A phenylalanine on one of the target's helices offers a binder an aromatic ring to pack against, with methionines, prolines and acidic residues elsewhere in the site. The target is a DUF6291 domain-containing protein from Oscillospiraceae, possibly one domain of it, and the binder is a helical minibinder of 74 residues. All structures and effects described here come from computation, not experiment.

Target sequence: MNNPKRGFVIYFDNYPMLLEMPPEQRGLLFTALIQYADGRWRGDVTDPEEILVRWPSMGPQAQMGFRFMASAVDRDTQRWLLRRQAGERRRQQAREEGQSSKIHGSTVPCARAEPPDNHYSTDLEQTRRLVERIRSGGEETHGAI

Starting binder: SMSSSELREKAIDVIKRLMKENGKAKMIKGFEEFAETASLKLLAQLVAKMARDTGDKELKKEARRLIKEYAKIA

This is the structural model for those sequences.
């Protein structure tokens, strides 16, 4: 598994709900969230209830806190997976273009900086080229970078 | 002008409708149990949190009115 997800986010707006829980319940909730977030990006779980059944000691507040926070994990994990997949398509596209020229040198722009490619969707021919790139792209996680 | 009891009932109703709109209808039974002991302040905070992301403009407007009514008694 290349390019693993390394963590998940707990947001400030979770604080009021956490504050109404006993500290012991917060510990159970935190541990259950780690299990869910790690399993979620791996595809090992897709439903928070699969984790909750492992935690019979969680009370109703902690269970509900888990369900709310798991929704954020779902959203963030989906966004992360889409970004990773887009990066793989760009690397695959550059590799295929490099094969025709023998020049290796895919300097695919870092995801950190880039941009704003809304421009592609405004032109019918640009859209067709984008569709062709997507169709030829594969999911490969082993980048040379 | 709304009583805290009326606000509580409204907040619970709005949260359930937000859950349905976001495809989280399975959470409703657990939420009803949670809501028996949740403070009105927490329920209002949940309304505000969930309303930020809904695409249902009428429900978002209703949630904002609820938060405004809560602010009058907080």
């Amino acid at each position: 598994m290349n390019n693993p997800k390394r963590g998940f986010v707990i947001y400030f707006d979770n604080y009021p709900m956490l504050l109404e829980m006993p500290p012991e319940q917060r510990g159970l909730l935190f541990t259950a969230l780690i299990q869910y977030a790690d399993g979620r990006w791996r595809g090992d779980v897709t439903d928070p209830e699969e984790i909750l059944v492992r935690w019979p000691s969680m009370g109703p507040q902690a269970q509900m806190g888990f369900r709310f926070m798991a929704s954020a994990v779902d959203r963030d994990t989906q966004r992360w997976l889409l970004r990773r997949q887009a990066g793989e398509r760009r690397r695959q596209q550059a590799r295929e273009e490099g094969q025709s020229s023998k020049i290796h040198g895919s300097t695919v722009p870092c995801a950190r900086a880039e941009p704003p490619d809304n421009h592609y969707s405004t032109d019918l021919e640009q859209t067709r080229r984008l569709v062709e790139r997507i169709r030829s792209g594969g999911e490969e996680t082993h980048g040379a970078i | 002008s709304m009583s805290s009891s009326e606000l509580r009932e409204k907040a619970i109703d709005v949260i359930k409708r937000l859950m349905k709109e976001n495809g989280k209808a399975k959470m409703i039974k657990g939420f009803e149990e949670f809501a028996e002991t949740a403070s009105l302040k927490l329920l209002a905070q949940l309304v505000a949190k969930m309303a930020r992301d809904t695409g249902d403009k009428e429900l978002k407007k209703e949630a904002r009115r609820l938060i405004k009514e809560y602010a009058k008694i907080a």

At the start, binder M19, M27, L46 and M50 gather around that phenylalanine, target F68. The binder's second helix lies along target P60, Q61 and M64, and its third runs past target D13, P16, M17 and E20. Every swap is made in the binder, on the best design so far.

Does the F31->M + L46->K variant lose affinity for the target?

Prediction: Yes, a great deal. Binder F31 packs against target M64 and binder L46 against target F68, but the variant has no reliable pose. Burying a charged lysine beside the ring is a plausible cost, though the two swaps cannot be separated.

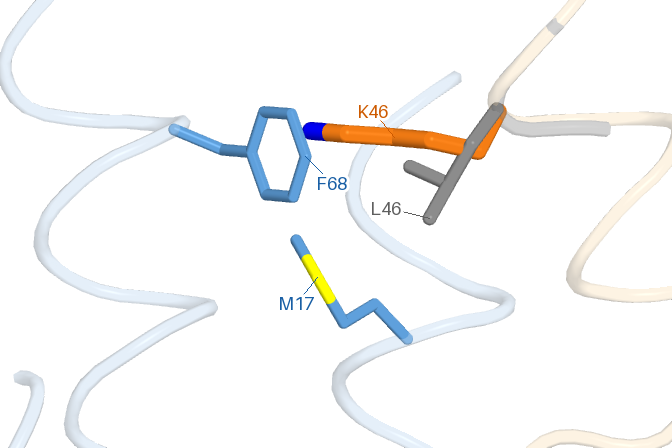
L46->K is overlaid on the earlier pose near target M17 and F68, with the old side chain gray, the new one orange and target residues blue. The close-ups each come from a single predicted structure, whose polar contacts are dashed; only those that persist from model to model count as bonds in the text.

Does K49->A improve binding, or is it a liability?

Prediction: It's a severe liability. On the third helix, binder K49 lies against target D13 and forms a salt bridge with it. Alanine has neither the reach nor the charge, and no dependable pose emerges, which suggests that this pairing helps locate the binder.

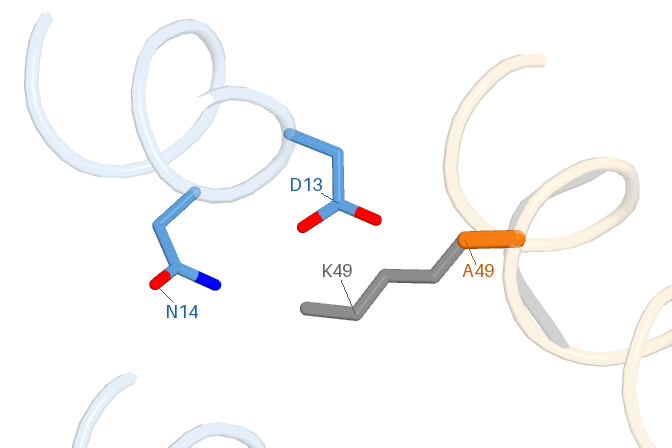
K49->A is overlaid on the earlier pose beside target D13 and N14.

Is the M27->K + K49->M variant a poorer binder than the best design so far?

Prediction: Yes, a poorer binder. Binder M27, on the second helix, rests on target M64, R67 and F68. The swaps put a charge on that largely nonpolar patch and remove the charge facing target D13. Either could hurt, and the resulting pose is too uncertain to say which.

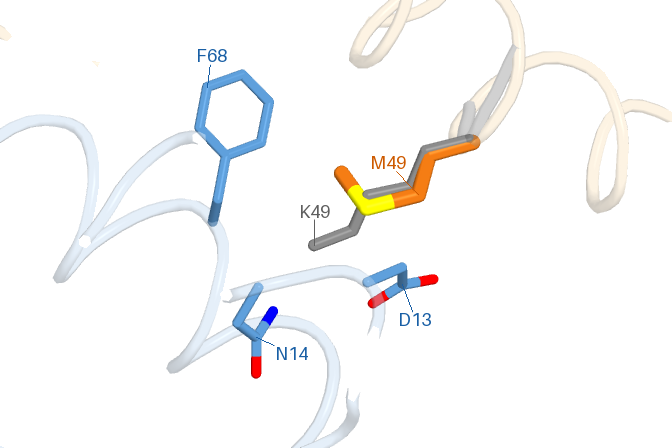
K49->M is overlaid on the earlier pose near target D13, N14 and F68.

Does L46->F + K60->I cost affinity?

Prediction: Yes, affinity is lost. Binder L46 contacts target F68, whereas binder K60, on the fourth helix, has no lasting target contact. A bulkier ring at 46 may crowd the interface, but with paired swaps and no trustworthy pose, that is conjecture.

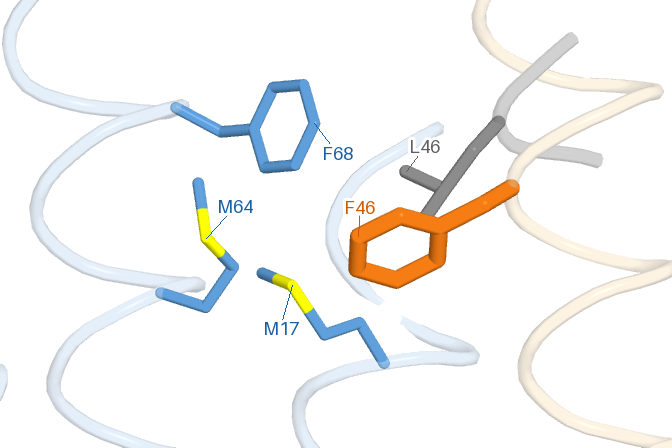
L46->F is shown with target M17, M64 and F68.

Does Q45->Y help binding or hinder it?

Prediction: It improves binding. Binder Q45, on the third helix, packs only against target P16. Tyrosine keeps that contact, lies against target D13 and hydrogen-bonds to its backbone. The pose shifts, and binder K24 gains a hydrogen bond to target S71. A broad ring with a polar tip seems to suit this partly polar edge. Y45 is carried forward in the new best design so far.

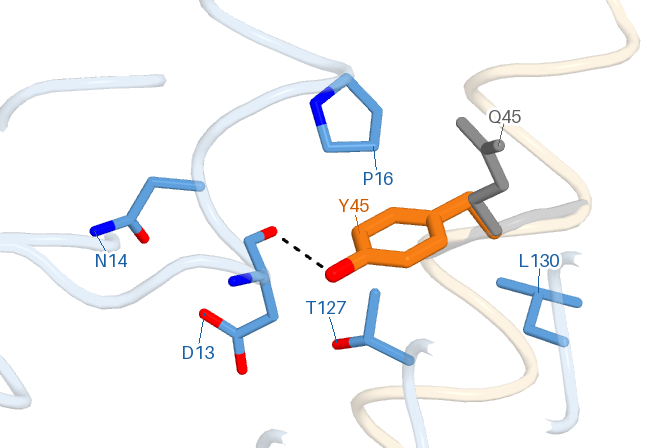
Q45->Y is shown near target D13, P16 and T127, with the old binder laid onto the new pose.

Is F34->L + Y45->H a poorer binder than the best design so far?

Prediction: Yes, it binds less well. Histidine at binder position 45 preserves the tyrosine's contacts with target D13 and P16, including the backbone hydrogen bond. Leucine at 34, on the second helix, keeps target Q61 and M64 but loses M17. The binder moves, and its K24 lets go of target S71. Both side chains shrink, and either may be responsible.

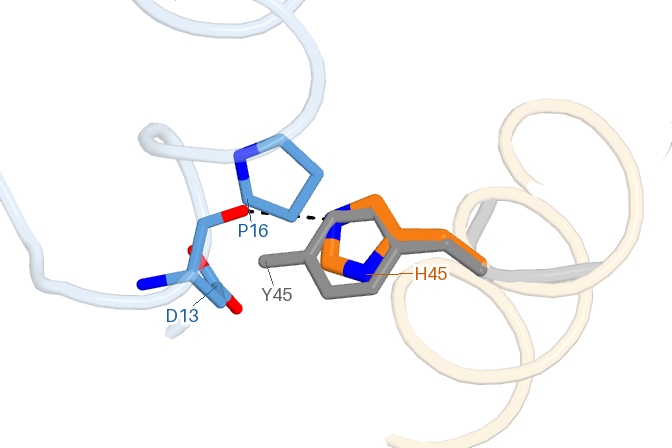
Y45->H is shown beside target D13 and P16, with the old binder laid onto the new pose.

Does the M27->K variant lose affinity?

Prediction: Yes, and heavily. Binder M27 now packs against target R67 and F68, and with lysine there no convincing pose is found. A positive charge probably sits badly next to an arginine, on a surface that methionine covers with an uncharged chain.

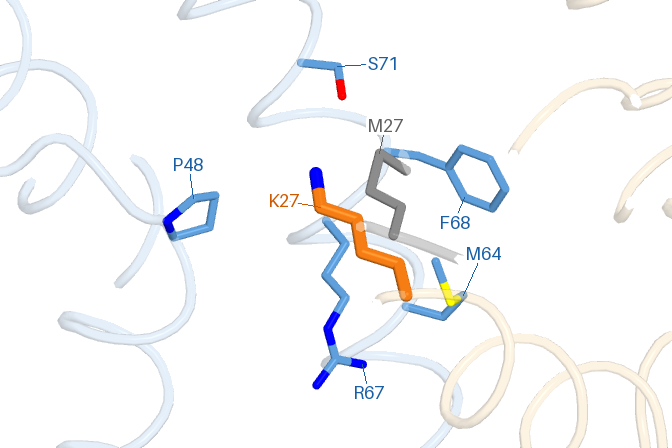
M27->K is shown among target M64, R67, F68 and S71.

Is F31->L + R64->A an improvement or a liability?

Prediction: It improves binding greatly. Binder F31, on the second helix, packs against target M64, which leucine only grazes. Binder position 64, on the fourth helix, makes no consistent target contact as arginine or alanine. The pose shifts, perhaps because less bulk lets the helices settle differently, but the contacts do not explain the gain and neither swap can claim it alone. Both are carried forward with Y45 in the new best design so far.

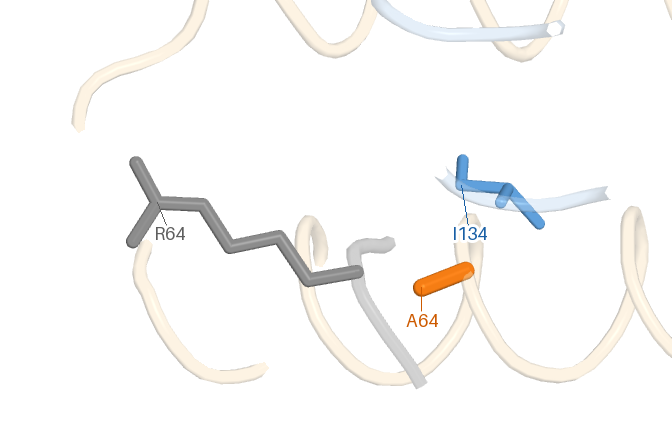
R64->A is shown with target I134.

Is the L42->S + Y45->N variant a weaker binder than the best design so far?

Prediction: Yes, far weaker. Binder L42, on the third helix, covers target P16, M17 and E20, while serine reaches only E20, hydrogen-bonding to it. Asparagine at 45 keeps target P16 but gives up the tyrosine's contacts with D13 and T127. Binder R52 gains a salt bridge to target D13, but the backbone of binder S39 loses its hydrogen bond to target E20. The new polar contacts apparently cannot repay the lost packing.

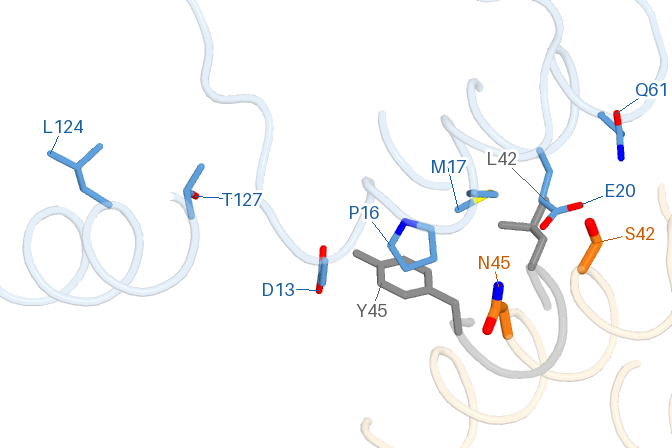
L42->S + Y45->N is shown with target D13, P16, M17, E20 and T127.

Does L46->F + A74->Q give up affinity?

Prediction: Yes, by a wide margin. Phenylalanine at binder position 46 meets target M17 and F68, just as leucine does, and the binder's last residue, 74, stays clear of the target. The pose moves, however, breaking the hydrogen bonds from binder T37 to target Q61 and from the binder's S39 backbone to target E20. Binder L42 slides from target P16 toward Q61.

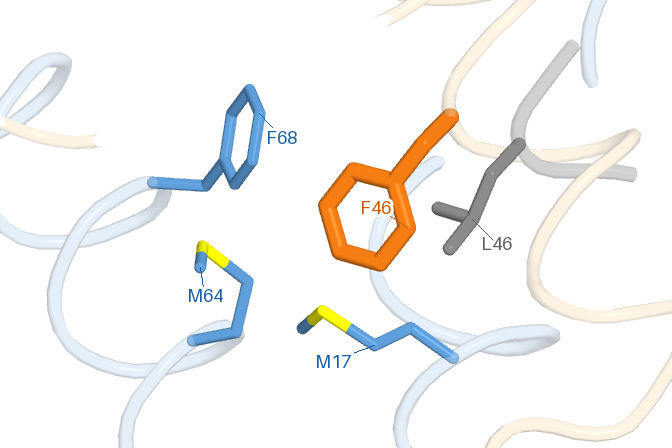
L46->F is shown against target M17, M64 and F68.

Does L46->F by itself improve binding, or is it a liability?

Prediction: It's a major liability. The ring again touches target M17 and F68, while the binder again loses its S39 backbone bond to target E20 and its L42 contact with target P16. This swap is thus enough for a large loss without A74->Q. The ring likely needs more room than leucine and displaces its neighbors.

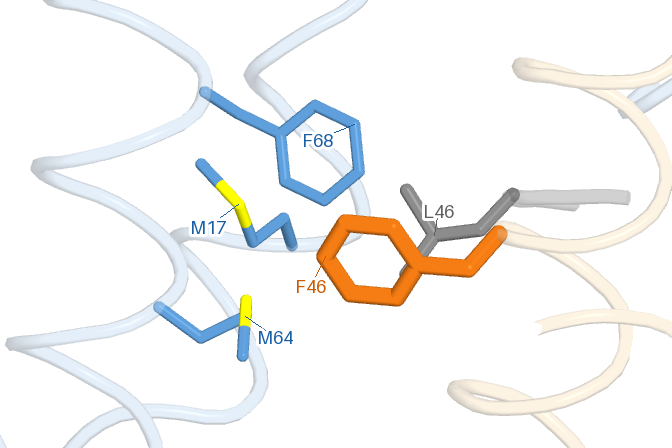
L46->F alone is shown with target M17, M64 and F68.

Is F34->L + S39->G a poorer binder than the best design so far?

Prediction: Yes, much poorer. Binder S39, in the loop between the second and third helices, holds target E20 through side chain and backbone, while glycine makes no stable contact. Leucine at 34 adds target P60 to Q61 and M64, but binder E33 leaves P60 and binder T37 loses its bond to Q61. Either swap could be unseating this end of the interface.

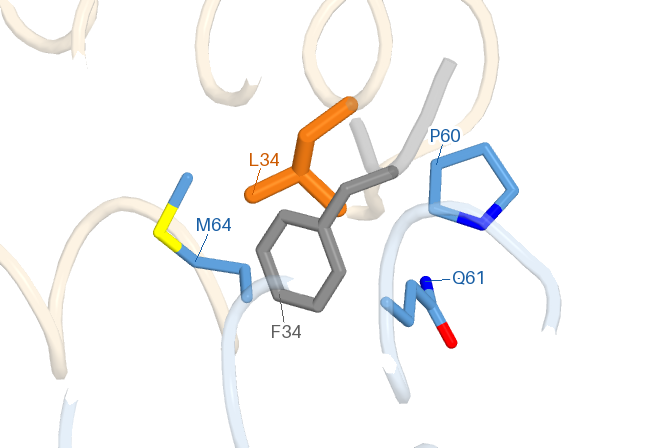
F34->L is shown with target P60, Q61 and M64.

Does the M27->Q + A48->Y variant lose affinity for the target?

Prediction: Yes, the loss is large. Glutamine at binder position 27 keeps target R67 but leaves F68. Binder A48, on the third helix, merely brushes target T127 and L130, whereas tyrosine packs against R128 and V131. The pose shifts, costing binder T37 its bond to target Q61. Poorer coverage of F68 or extra bulk at 48 could each outweigh the new contacts.

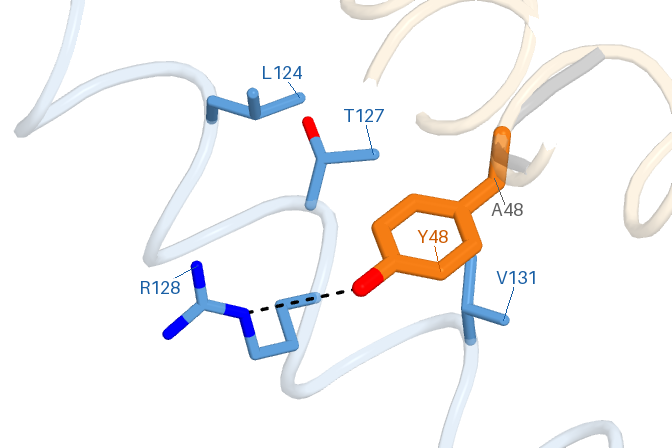
A48->Y is shown near target T127, R128 and V131, with the old binder laid onto the new pose.

Is M27->L good for binding, or a liability?

Prediction: It's a liability. Leucine retains the methionine's contacts with target R67 and F68 and adds M64 as the pose shifts, so lost contacts do not explain the result. Methionine's flexible, unbranched chain may simply fit better.

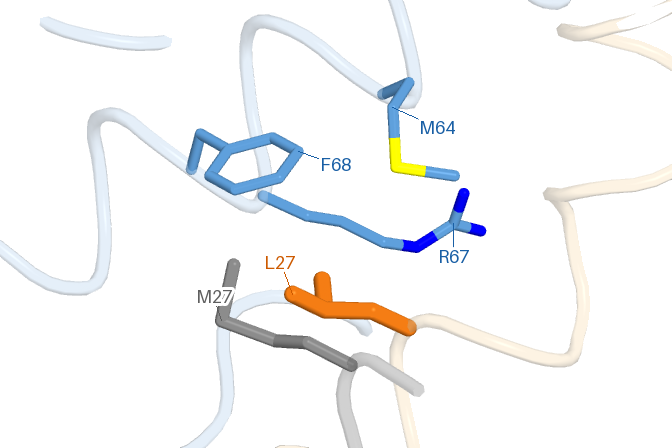
M27->L is shown with target M64, R67 and F68.

Is K68->E a poorer binder than the best design so far?

Prediction: No, an about equivalent binder. Binder position 68, on the fourth helix, has no persistent target contact with either charge, which probably explains the tolerance. Binder Y45 picks up target I134 as the pose adjusts, without clear benefit. The swap is not carried forward.

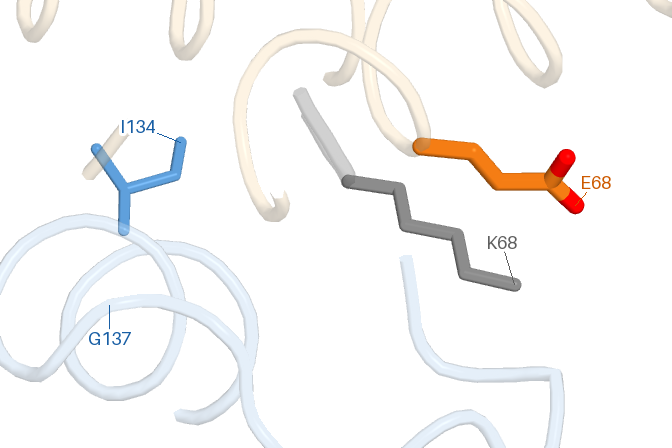
K68->E is shown near target I134 and G137.

Does M27->K lose affinity now that the binder carries L31 and A64?

Prediction: Yes, it again loses a great deal. This time a pose emerges, in which the lysine abandons target R67 and F68 to hydrogen-bond with target S71. Binder L46 also loses target M17. The charged tip seems to seek a polar partner at the expense of more valuable packing.

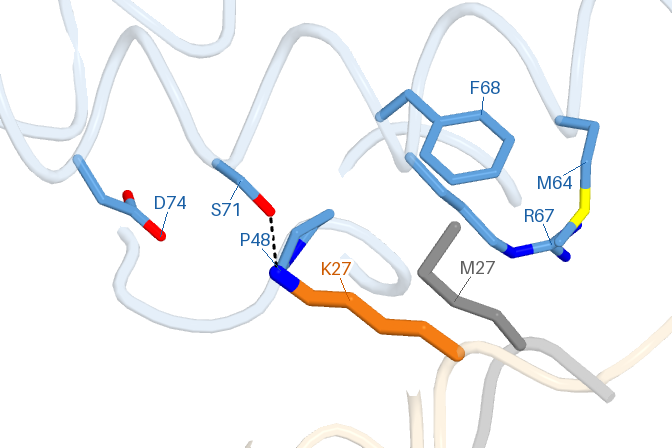
M27->K is shown with target R67, F68, S71 and D74.

Does F34->L alone improve binding, or is it a liability?

Prediction: It's a serious liability, even with binder S39 intact. Leucine touches target P60 as well as the phenylalanine's partners, Q61 and M64. Yet the binder shifts, losing its T37 bond to target Q61, its S39 backbone bond to target E20 and its L42 contact with target P16. New contacts, including binder R52 with target D13, do not compensate. The larger ring appears to hold the binder in register.

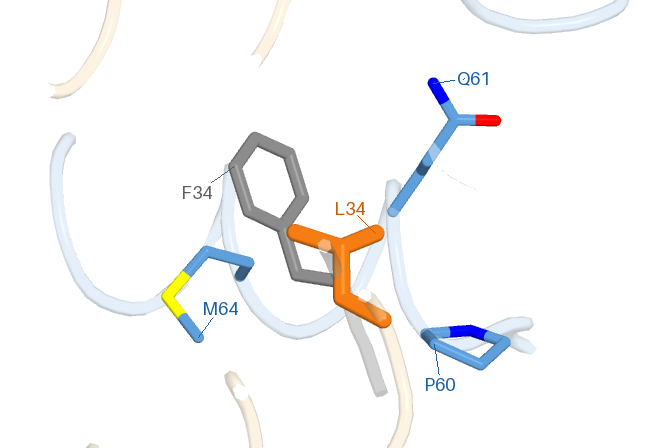
F34->L alone is shown against target P60, Q61 and M64.

Is F34->M + A38->P a poorer binder than the best design so far?

Prediction: Yes, poorer by far. Binder F34 rests on target Q61 and M64, and binder A38, in the loop, lightly touches target E20 and Q61. The variant yields no credible pose. Methionine removes the ring and proline restricts the backbone next to S39, so either is a plausible cause.

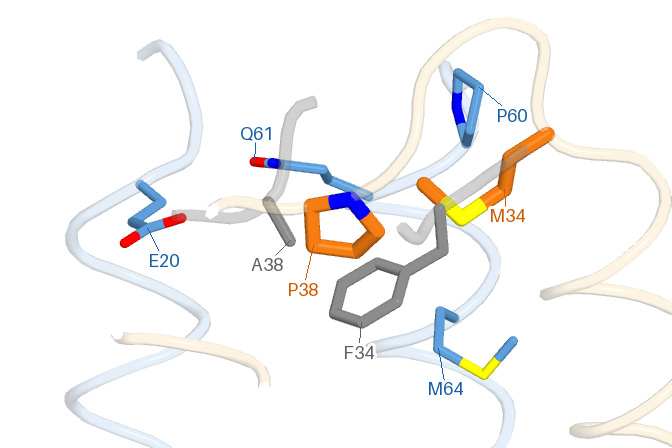
F34->M + A38->P is overlaid on the earlier pose near target E20, P60, Q61 and M64.

Does the L42->F variant lose affinity?

Prediction: Yes, affinity falls. Phenylalanine keeps the leucine's contacts with target M17 and E20 but trades P16 for Q61. As the pose shifts, binder M27 moves from target F68 to M64, and both the T37 and S39 backbone hydrogen bonds from the binder are lost. The ring seems too large for the space leucine fills.

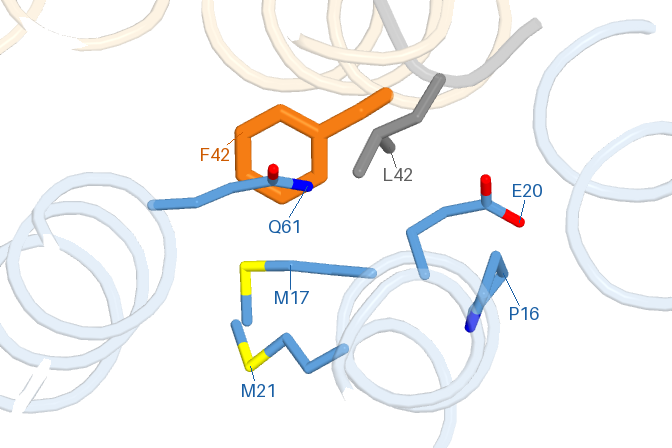
L42->F is shown among target P16, M17, E20 and Q61.

The best design overall carries F31->L + Q45->Y + R64->A. It is predicted to bind far better than the starting design, with a confidently modelled interface.

Final binder: SMSSSELREKAIDVIKRLMKENGKAKMIKGLEEFAETASLKLLAYLVAKMARDTGDKELKKEAARLIKEYAKIA

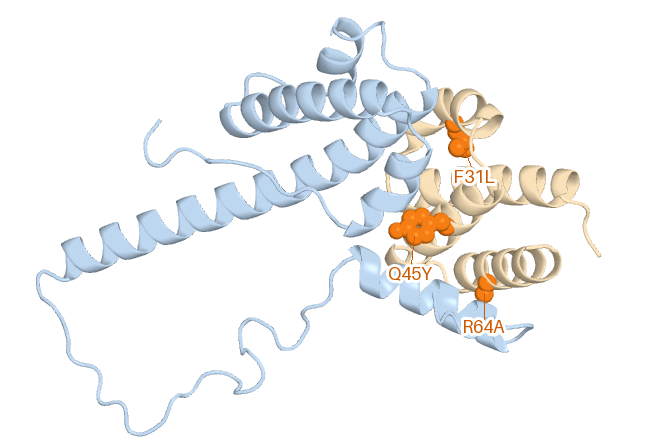
The final complex shows the target in pale blue and the binder in pale orange, with side chains that differ from the start as orange spheres.

For this target, the predictions favor closely fitted nonpolar packing around its F68 and M17. That means methionine at binder position 27 and leucine at 42 and 46, with binder M19 and M50, neither of them varied, also against F68. They favor rings at two binder positions: phenylalanine at 34, against target Q61 and M64, and tyrosine at 45, over target P16 and bonded to the D13 backbone. Leucine at 31 and alanine at 64 are favored as a pair, for reasons that remain unclear.

At the polar edges, the predictions favor lysine at binder position 49 for target D13, and a pose that keeps binder T37 bonded to target Q61 and binder S39 to target E20. They disfavor lysine or leucine at 27, phenylalanine at 42 or 46, leucine at 34 and alanine at 49. An added contact is expected to be worth little if it shifts the binder off the ones it already has.